# Mutations in a minibinder against an orphan protein from Gammaproteobacteria

Target sequence: MNASQPLPDHQKLTVTYRVEPGCLGPQGIDYVDAFCAFAQEQVVDLDADFIHWNIIPRSNKTLAEMEYRVAKKQLTHDKADKYLQVFGKSLDEFEDHIMGESVALIERFFNR

Starting minibinder: SSAFVRQLRRALVRRIFDYAAEHGLKDALEIIKILYKVKDKLSDENNQKIIKKINELLDEKKSFKEILEEAEKLVKKLKKEEGVSN

Structure prediction before any mutation:
């Protein structure tokens, strides 16, 4: 059974991760665009069979740090969780993992 | 539960990053790395104790350097109590 074939683009989950400049230190505003471009390249193949990553600066604190869409439609927390369960993940575990990976990416960015 | 502890960890990480601009990114990252290093090595109960301790030290306005030192000390103690000596 071939379970690894990529989904059509309109069925993929778009995961937007918005990066707070403060997470990059006192001069984070100067680095956030470059960091997001770096992080985007680092994760391009991560779960690419069902995820489109969109790593961008968090320009406004009213915007959520994590946002989920399918076919341009924003998903609720519960719907994102149900989507991820199809792939053996829970949303809570997924977001916890992303937070840990973001710390590793920050370290790599400044040590590049 | 595991889900509860994960939510507490994320909240603490967010809190640490909010202060990193004033308190130093390097030490902030070291504290956060401790949280993820012990995540799967210690029980949920002991992970919660570490998270609680760091939050208390932040409430007390301790420096990240002091928090890092106290967190490392607590991790060593809890690893010993869980039998990580062999």
């Amino acid at each position: 059974m071939n379970a690894s074939q990529p989904l059509p683009d309109h069925q993929k989950l778009t995961v937007t991760y918005r990066v707070e400049p403060g997470c990059l230190g006192p001069q984070g505003i100067d680095y956030v665009d470059a960091f997001c471009a770096f992080a985007q390249e680092q994760v391009v193949d991560l779960d690419a069979d069902f995820i489109h990553w969109n790593i961008i600066p968090r320009s406004n604190k009213t915007l959520a740090e994590m946002e989920y869409r399918v076919a341009k439609k924003q998903l609720t927390h519960d719907k994102a969780d149900k989507y991820l369960q199809v792939f053996g993940k829970s949303l809570d575990e997924f977001e916890d993992h992303i937070m840990g990976e973001s710390v590793a990416l920050i370290e790599r960015f400044f040590n590049r | 539960s595991s889900a509860f502890v994960r939510q507490l960890r994320r909240a603490l990480v967010r809190r640490i990053f909010d202060y990193a601009a004033e308190h130093g990114l390097k030490d902030a990252l070291e504290i956060i790395k401790i949280l993820y290093k012990v995540k799967d090595k210690l029980s949920d109960e002991n992970n919660q104790k570490i998270i609680k301790k760091i939050n208390e030290l932040l409430d007390e306005k301790k420096s990240f350097k002091e928090i890092l030192e106290e967190a490392e000390k607590l991790v060593k103690k809890l690893k010993k109590e869980e039998g990580v000596s062999n």

All structures and effects reported here were computed predictions, not measurements.

## Step 1: p.Arg14Val

Arg14, in the binder's first helix, formed a salt bridge with target Glu65. The valine variant was predicted to bind far less strongly than its parent, the starting design, which was kept. No reliable bound arrangement emerged. Valine is short and uncharged, so losing the ion pair was a likely cause.

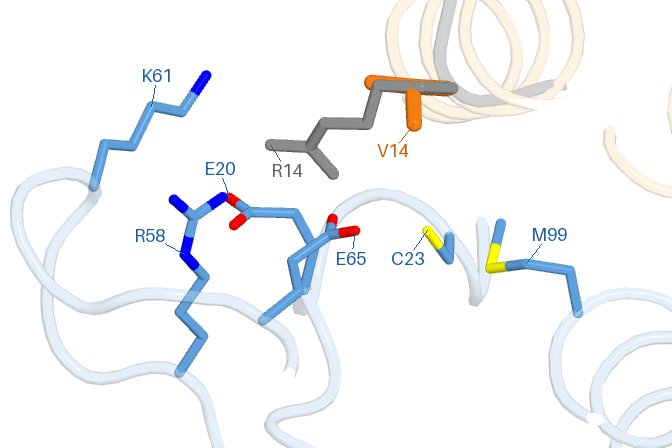
The p.Arg14Val site, with the old side chain gray, the new one orange, and target residues including Glu65 and Met99 blue. These views use one predicted model apiece and draw its polar contacts as dashes; some don't hold up in repeat predictions, and the text doesn't count them.

## Step 2: p.Asn47Tyr

Binder Asn47, in helix 3, had no persistent contact with the target. Checked in silico, tyrosine looked like an upgrade, and this variant became the parent. Tyr47 also stayed clear of the target, so the contacts did not explain the gain.

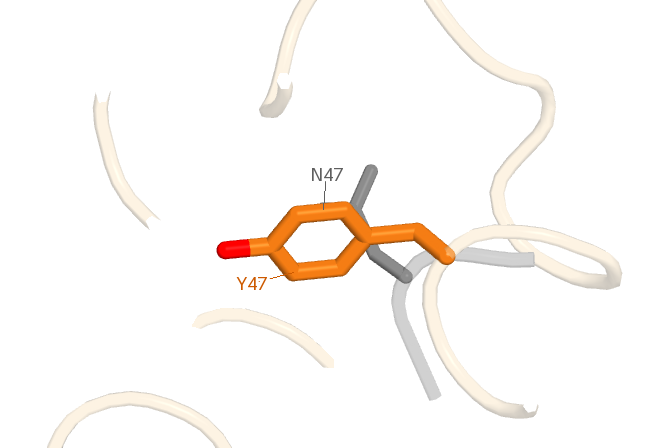
The p.Asn47Tyr site, with no target residue near enough to draw.

## Step 3: p.Phe17Ile

Phe17, in binder helix 1, rested against target Cys23, Val103 and Ile106. Isoleucine hurt predicted binding and was discarded. It touched only Cys23, suggesting that a hydrophobic side chain needed the ring's reach to span this nonpolar patch.

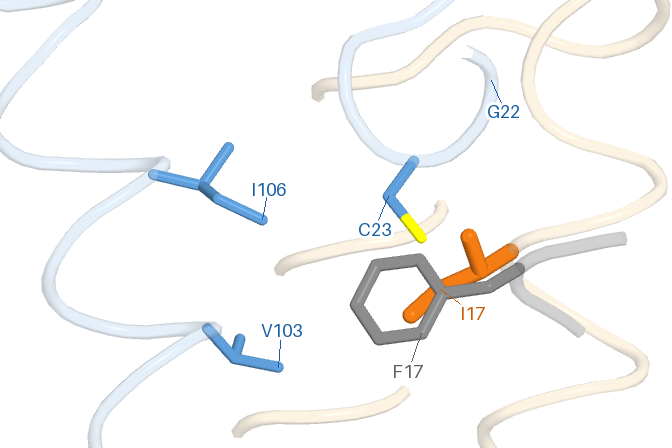
The p.Phe17Ile mutation beside target Cys23, Val103 and Ile106.

## Step 4: p.Arg6Lys/p.Lys33Met

Binder Arg6, in helix 1, lay against target Asp92, Glu93 and Asp96, forming salt bridges with the first two. Lys33, in helix 2, paired with target Glu107. The double variant seemed, in the model, to bind far less strongly than the parent and was dropped. It could not be placed on the target with confidence. Lysine preserved the charge at position 6 while methionine removed it at 33, making the Glu107 bridge a suspect, although neither mutation was isolated.

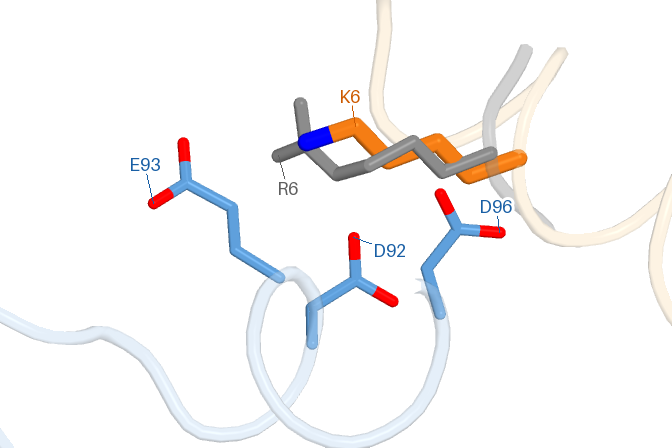
The p.Arg6Lys mutation beside target Asp92, Glu93 and Asp96.

## Step 5: p.Val13Met

Val13, in binder helix 1, touched target Met99. The computed result for methionine was a wash, and valine stayed. Met13 met the same partner and no other, so its extra length apparently added little.

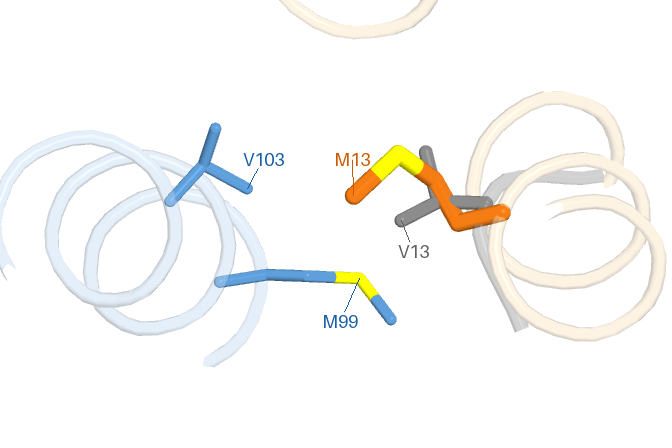
The p.Val13Met mutation beside target Met99 and Val103.

## Step 6: p.Phe4Lys/p.Ile32Ala

Binder Phe4, in helix 1, made no lasting target contact, while Ile32, in helix 2, leaned on target Val103. Together the mutations helped predicted binding, and both were carried forward.

Lys4 remained off the interface, and Ala32 still touched Val103. Binder Leu25 gained target Ile106 and Leu29 gained Glu107, while Tyr36 lost its packing against Asp96. The smaller alanine may have let helix 2 settle differently, but the credit could not be divided between the two mutations.

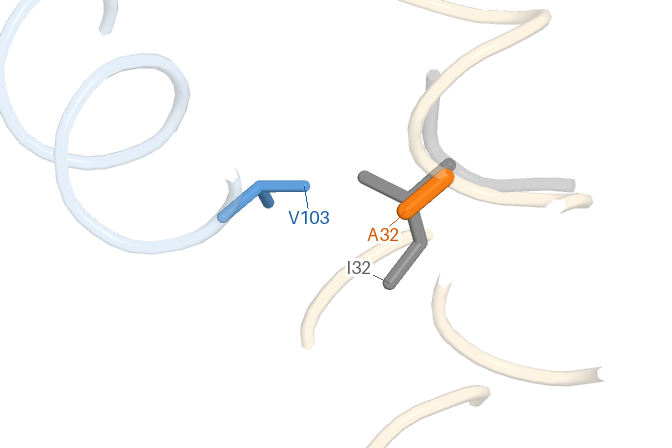
The p.Ile32Ala mutation beside target Val103.

## Step 7: p.Ala21Leu

Ala21, late in binder helix 1, sat against target Gly22. The leucine variant was expected to bind less strongly than the parent and was set aside. Leu21 still reached only Gly22. Glycine has no side chain, so the binder here faced target backbone, which probably left little room for added bulk.

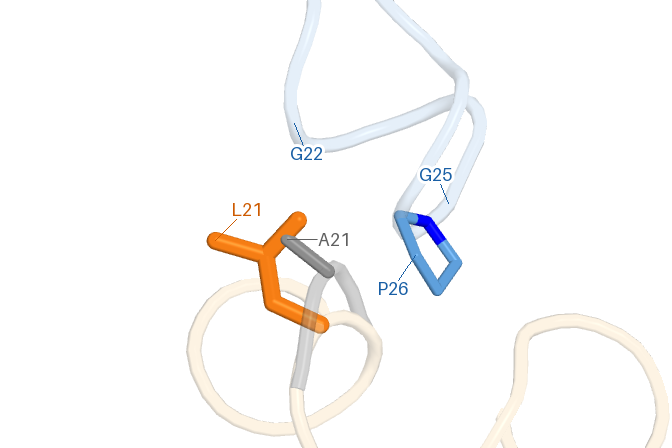
The p.Ala21Leu mutation beside target Gly22, Gly25 and Pro26.

## Step 8: p.Phe64Leu

Binder Phe64, in helix 4, had no regular partner on the target. In silico, leucine appeared to be an improvement, and the variant became the new parent. Leu64 made no target contact either, but binder Tyr36 regained its packing against target Asp96. An adjustment within the helical bundle could have been responsible, though the contacts did not establish it.

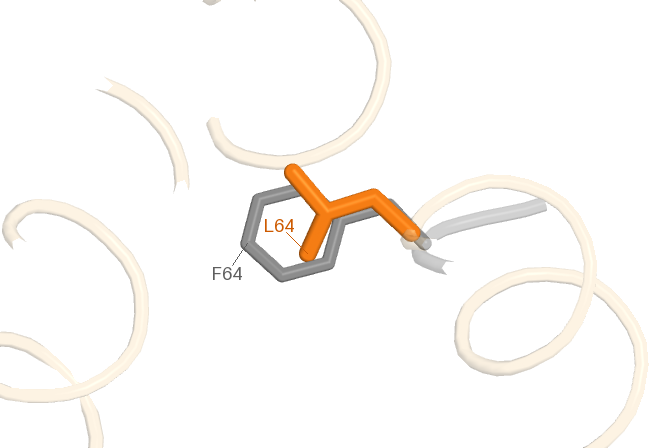
The p.Phe64Leu site, with no target residue within drawing range.

## Step 9: p.Arg9Gly/p.Leu25Asp

Binder Arg9, in helix 1, formed a salt bridge with target Asp96. Leu25, early in helix 2, nestled against target Leu24, Ile106 and Phe110. When binding was modelled, the pair hurt it badly, and the parent stood.

Neither new residue held on to the target. Other contacts shifted too, and binder Asp18 came close to the similarly charged target Glu20. Glycine removed an ion pair and tends to destabilize helices, while aspartate is poorly suited to a hydrophobic patch. Either could have caused the loss.

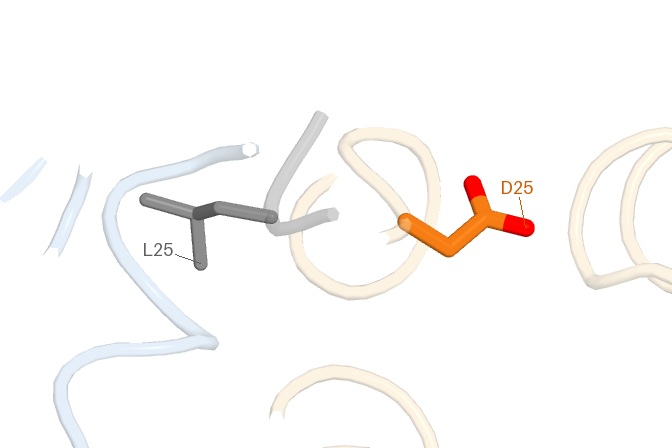
The p.Leu25Asp site, with the old binder overlaid on the new pose and no target residue close enough to draw.

## Step 10: p.Arg9Tyr/p.Tyr36Phe

Both binder positions engaged target Asp96. Arg9 made a salt bridge, while Tyr36, in helix 2, hydrogen-bonded to its side chain and backbone and lay against Met99 and Gly100. The double variant was predicted to bind much less strongly than the parent and was rejected. No dependable complex was obtained. Removing both the arginine's charge and the Tyr36 hydroxyl probably deprived Asp96 of its polar partners, though their separate shares were unknown.

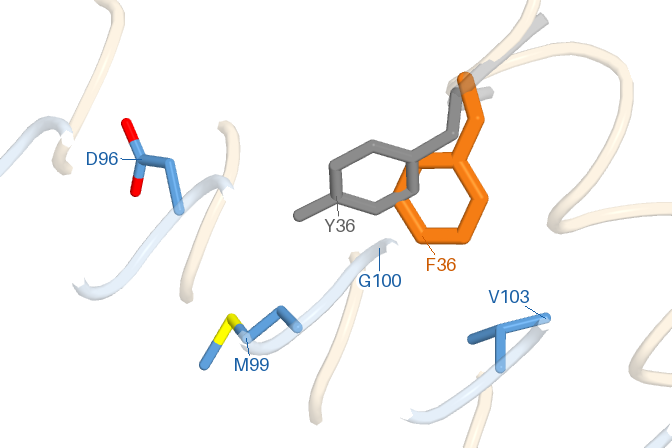
The p.Tyr36Phe mutation beside target Asp96, Met99, Gly100 and Val103.

## Step 11: p.Leu29Met

Leu29, in binder helix 2, contacted target Val103, Ile106 and Glu107. Checked computationally, methionine made little difference and was not adopted. Met29 lost Ile106, and binder Ala32 lost Val103. Meanwhile, binder Phe17 gained Met99, Ala21 made a backbone hydrogen bond with Gly22, and Glu30 no longer sat near the like-charged Glu107. The gains and losses may have cancelled.

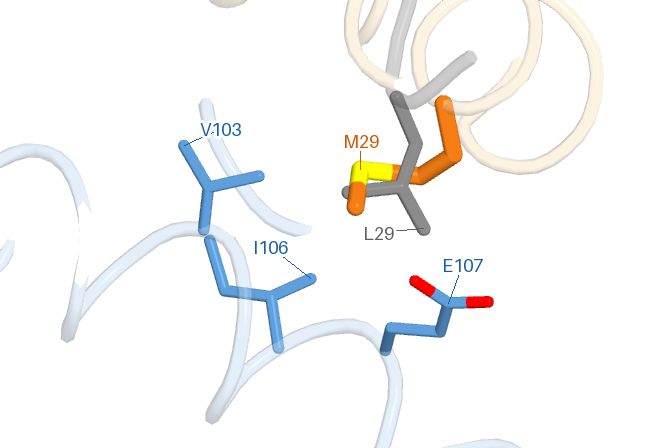
The p.Leu29Met mutation beside target Val103, Ile106 and Glu107.

## Step 12: p.Ala21Val/p.Gly24Ser

Binder Ala21 touched target Gly22, and Gly24, in the following loop, grazed target Pro26. The pair weakened predicted binding and was not kept. Val21 retained Gly22, but Ser24 had no stable contact. Binder Leu25 exchanged target Ile106 for Gly25, and Arg10 gained a salt bridge with Asp96. Crowding at position 21 would fit the earlier leucine result, although replacing a flexible loop glycine could also have mattered.

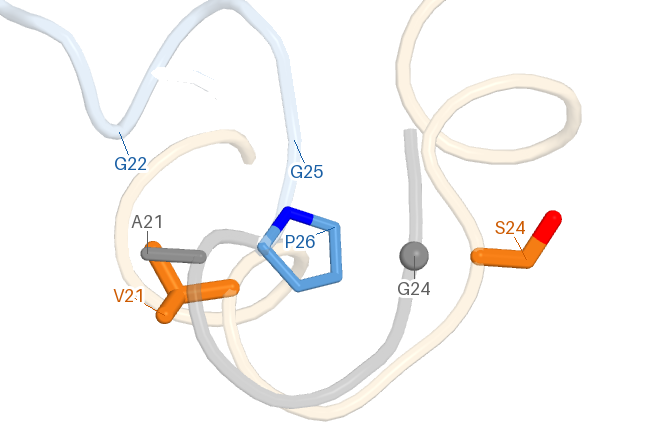
The p.Ala21Val/p.Gly24Ser mutations beside target Gly22, Gly25 and Pro26.

## Step 13: p.Arg10Ala/p.Phe17Met

Arg10, in binder helix 1, held target Asp92 through a salt bridge and a backbone hydrogen bond, and lay along Glu95, Asp96 and Met99. Binder Phe17 touched target Cys23 and Ile106. The variant seemed, by prediction, to bind far less strongly, leaving the parent in place.

Ala10 only brushed Met99, Met17 kept only Cys23, and binder Tyr36 lost its hydrogen bonds and packing with Asp96. Polar and hydrophobic contacts were thus removed together, and both losses plausibly contributed.

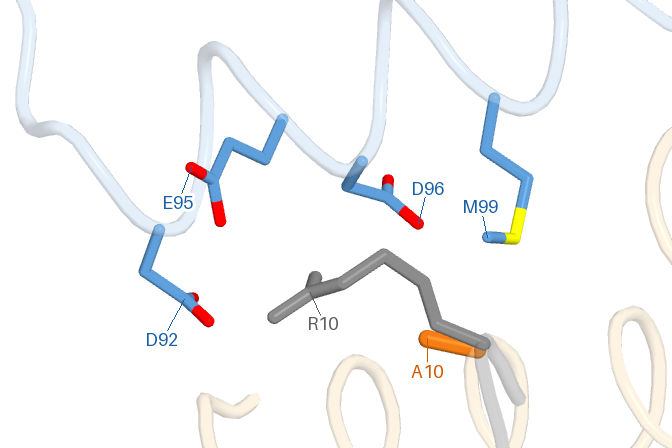
The p.Arg10Ala mutation beside target Asp92, Glu95, Asp96 and Met99.

## Step 14: p.Arg6Met

In this parent, binder Arg6 touched target Asp92, Glu93 and Asp96, with a salt bridge to Asp92. Methionine looked neutral in silico, and arginine was retained. Met6 touched the same residues without the bridge, while binder Gln7 gained a hydrogen bond to Asp92 and Arg10 a salt bridge with Glu95. Neighbors apparently compensated for the missing charge. This tolerance strengthened the suspicion against p.Lys33Met in step 4, without proving it.

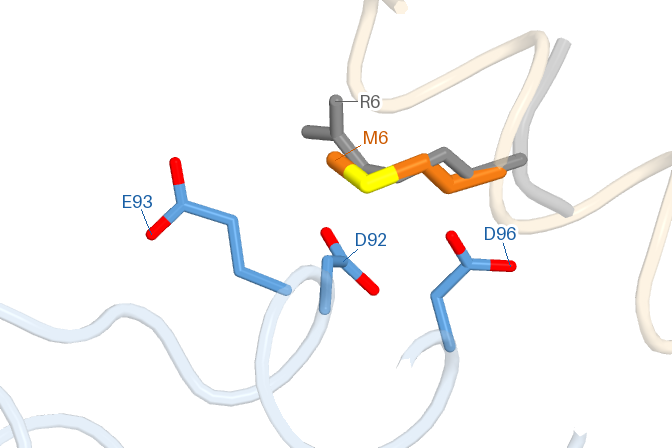
The p.Arg6Met mutation beside target Asp92, Glu93 and Asp96.

## Step 15: p.Arg10His

Binder Arg10 reached from target Met99 past Asp96 and Glu95 to its bonds with Asp92. Histidine reduced computed binding and was discarded. His10 touched only Met99, and binder Tyr36 again lost its hold on Asp96. Shorter and mostly uncharged, histidine probably could not replace arginine against this acidic surface.

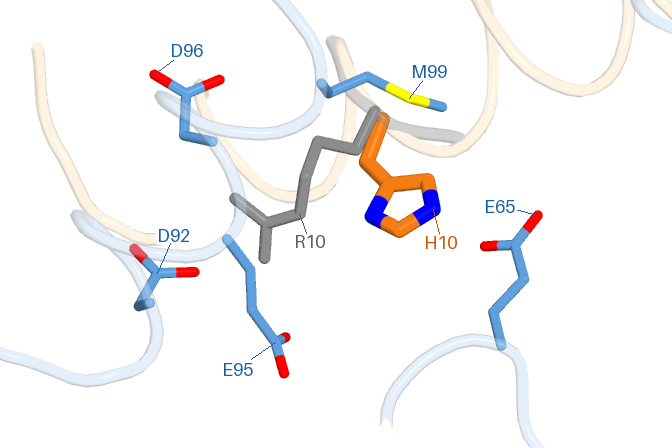
The p.Arg10His mutation with target Asp92, Glu95, Asp96 and Met99.

## Step 16: p.Gln7Tyr

Gln7, in binder helix 1, made only glancing contact with target Asp92. The tyrosine variant was predicted to bind about as strongly as the parent, which remained unchanged. Tyr7 found no consistent partner, as might be expected at the rim of an interface.

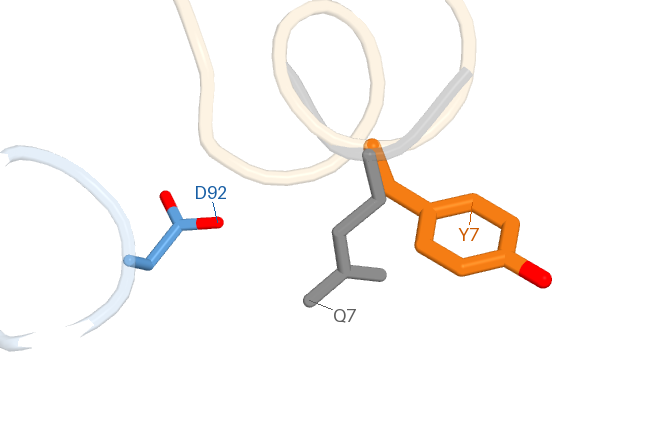
The p.Gln7Tyr mutation near target Asp92.

## Step 17: p.Arg10Asn

Binder Arg10 supplied a salt bridge and a backbone hydrogen bond to target Asp92. Tested in silico, asparagine looked like a downgrade and was dropped. Asn10 hydrogen-bonded to Asp96 and touched Met99 but no longer engaged Asp92. Binder Arg6 lost its packing against Asp92, and Tyr36 its hydrogen bonds to Asp96. Those Tyr36 bonds disappeared in every variant lacking Arg10, suggesting that the arginine also supported the surrounding polar network.

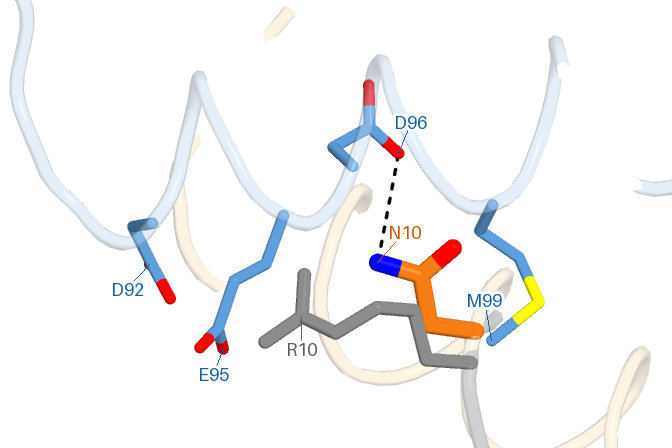
The p.Arg10Asn mutation beside target Asp92, Glu95, Asp96 and Met99.

## Step 18: p.Leu25Ile

Binder Leu25 occupied the patch formed by target Leu24, Ile106 and Phe110. Isoleucine neither helped nor hurt modelled binding, and leucine stayed. Ile25 kept all of these partners, with some reshuffling elsewhere. Unlike the aspartate of step 9, it preserved the hydrophobic bulk that the patch appeared to need.

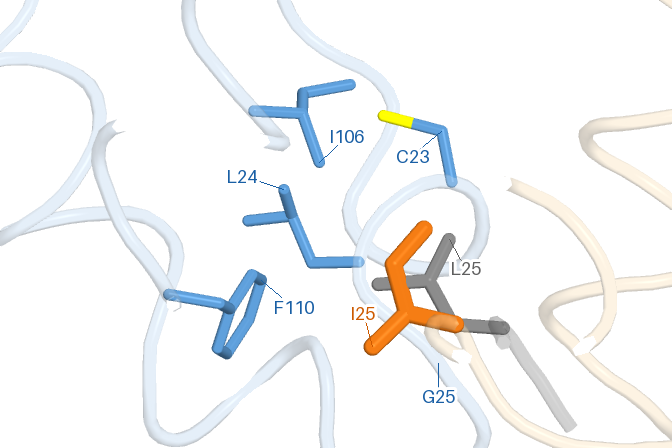
The p.Leu25Ile mutation beside target Leu24, Ile106 and Phe110.

## Step 19: p.Ala21Leu

The mutation of step 7 was now made in the parent carrying Leu64, where binder Ala21 still faced target Gly22. The variant was predicted to bind less strongly than this parent and was not adopted. Leu21 kept Gly22 and binder Arg10 gained a salt bridge with Asp96, but Arg10 lost Glu95, Leu25 lost Ile106 and Leu29 lost Glu107. The larger side chain may have nudged the neighboring helix away from the target.

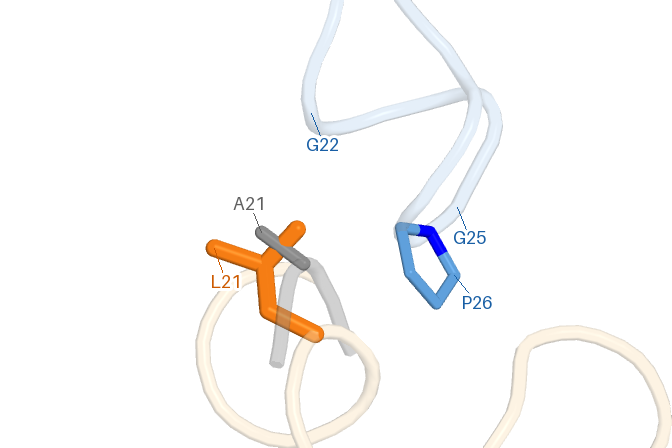
The p.Ala21Leu mutation near target Gly22, Gly25 and Pro26.

## The final design

The best design was that of step 8, carrying p.Phe4Lys/p.Ile32Ala/p.Asn47Tyr/p.Phe64Leu. Its interface was modelled with confidence, and its predicted binding was far better than that of the starting design. Of the mutated residues, only Ala32 touched the target.

Final sequence: SSAKVRQLRRALVRRIFDYAAEHGLKDALEIAKILYKVKDKLSDENYQKIIKKINELLDEKKSLKEILEEAEKLVKKLKKEEGVSN

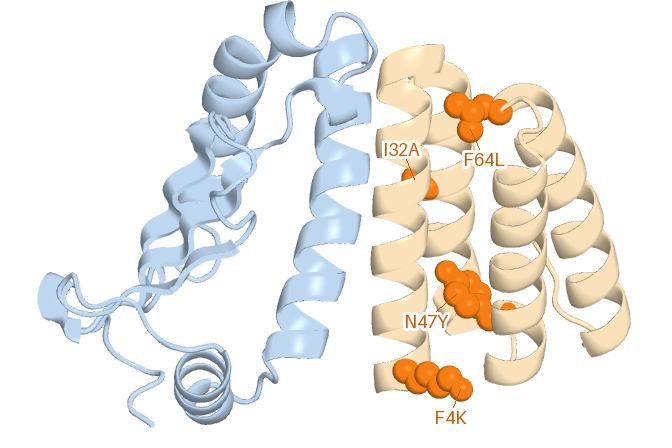
The final complex, with the target pale blue, the binder pale orange and the side chains that differ from the start as orange spheres.

## What the predictions favored

Against the target's acidic residues, the predictions favored long, positively charged side chains on the binder, most clearly Arg10 at Asp92 and Arg14 at Glu65. Arg9 and the Tyr36 hydroxyl at Asp96, and Lys33 at Glu107, also appeared worth keeping, although they were changed only in double mutants. Binder positions 6 and 7 were more forgiving, accepting methionine and tyrosine respectively.

Against the target's nonpolar surface, they favored phenylalanine at binder position 17 to span Cys23 and Ile106, and leucine or isoleucine at 25 for Leu24, Ile106 and Phe110. Methionine served about as well as Val13 or Leu29. Alanine suited position 21, opposite target Gly22, and was part of a favorable pair at 32, opposite Val103.

The changes to avoid were shortening or neutralizing Arg10 or Arg14, removing the ring at 17, enlarging Ala21 and, probably, putting a charge at 25 or stripping target Asp96 of its partners. Positions away from the interface, such as 47 and 64, also improved predicted binding, for reasons the contacts left open.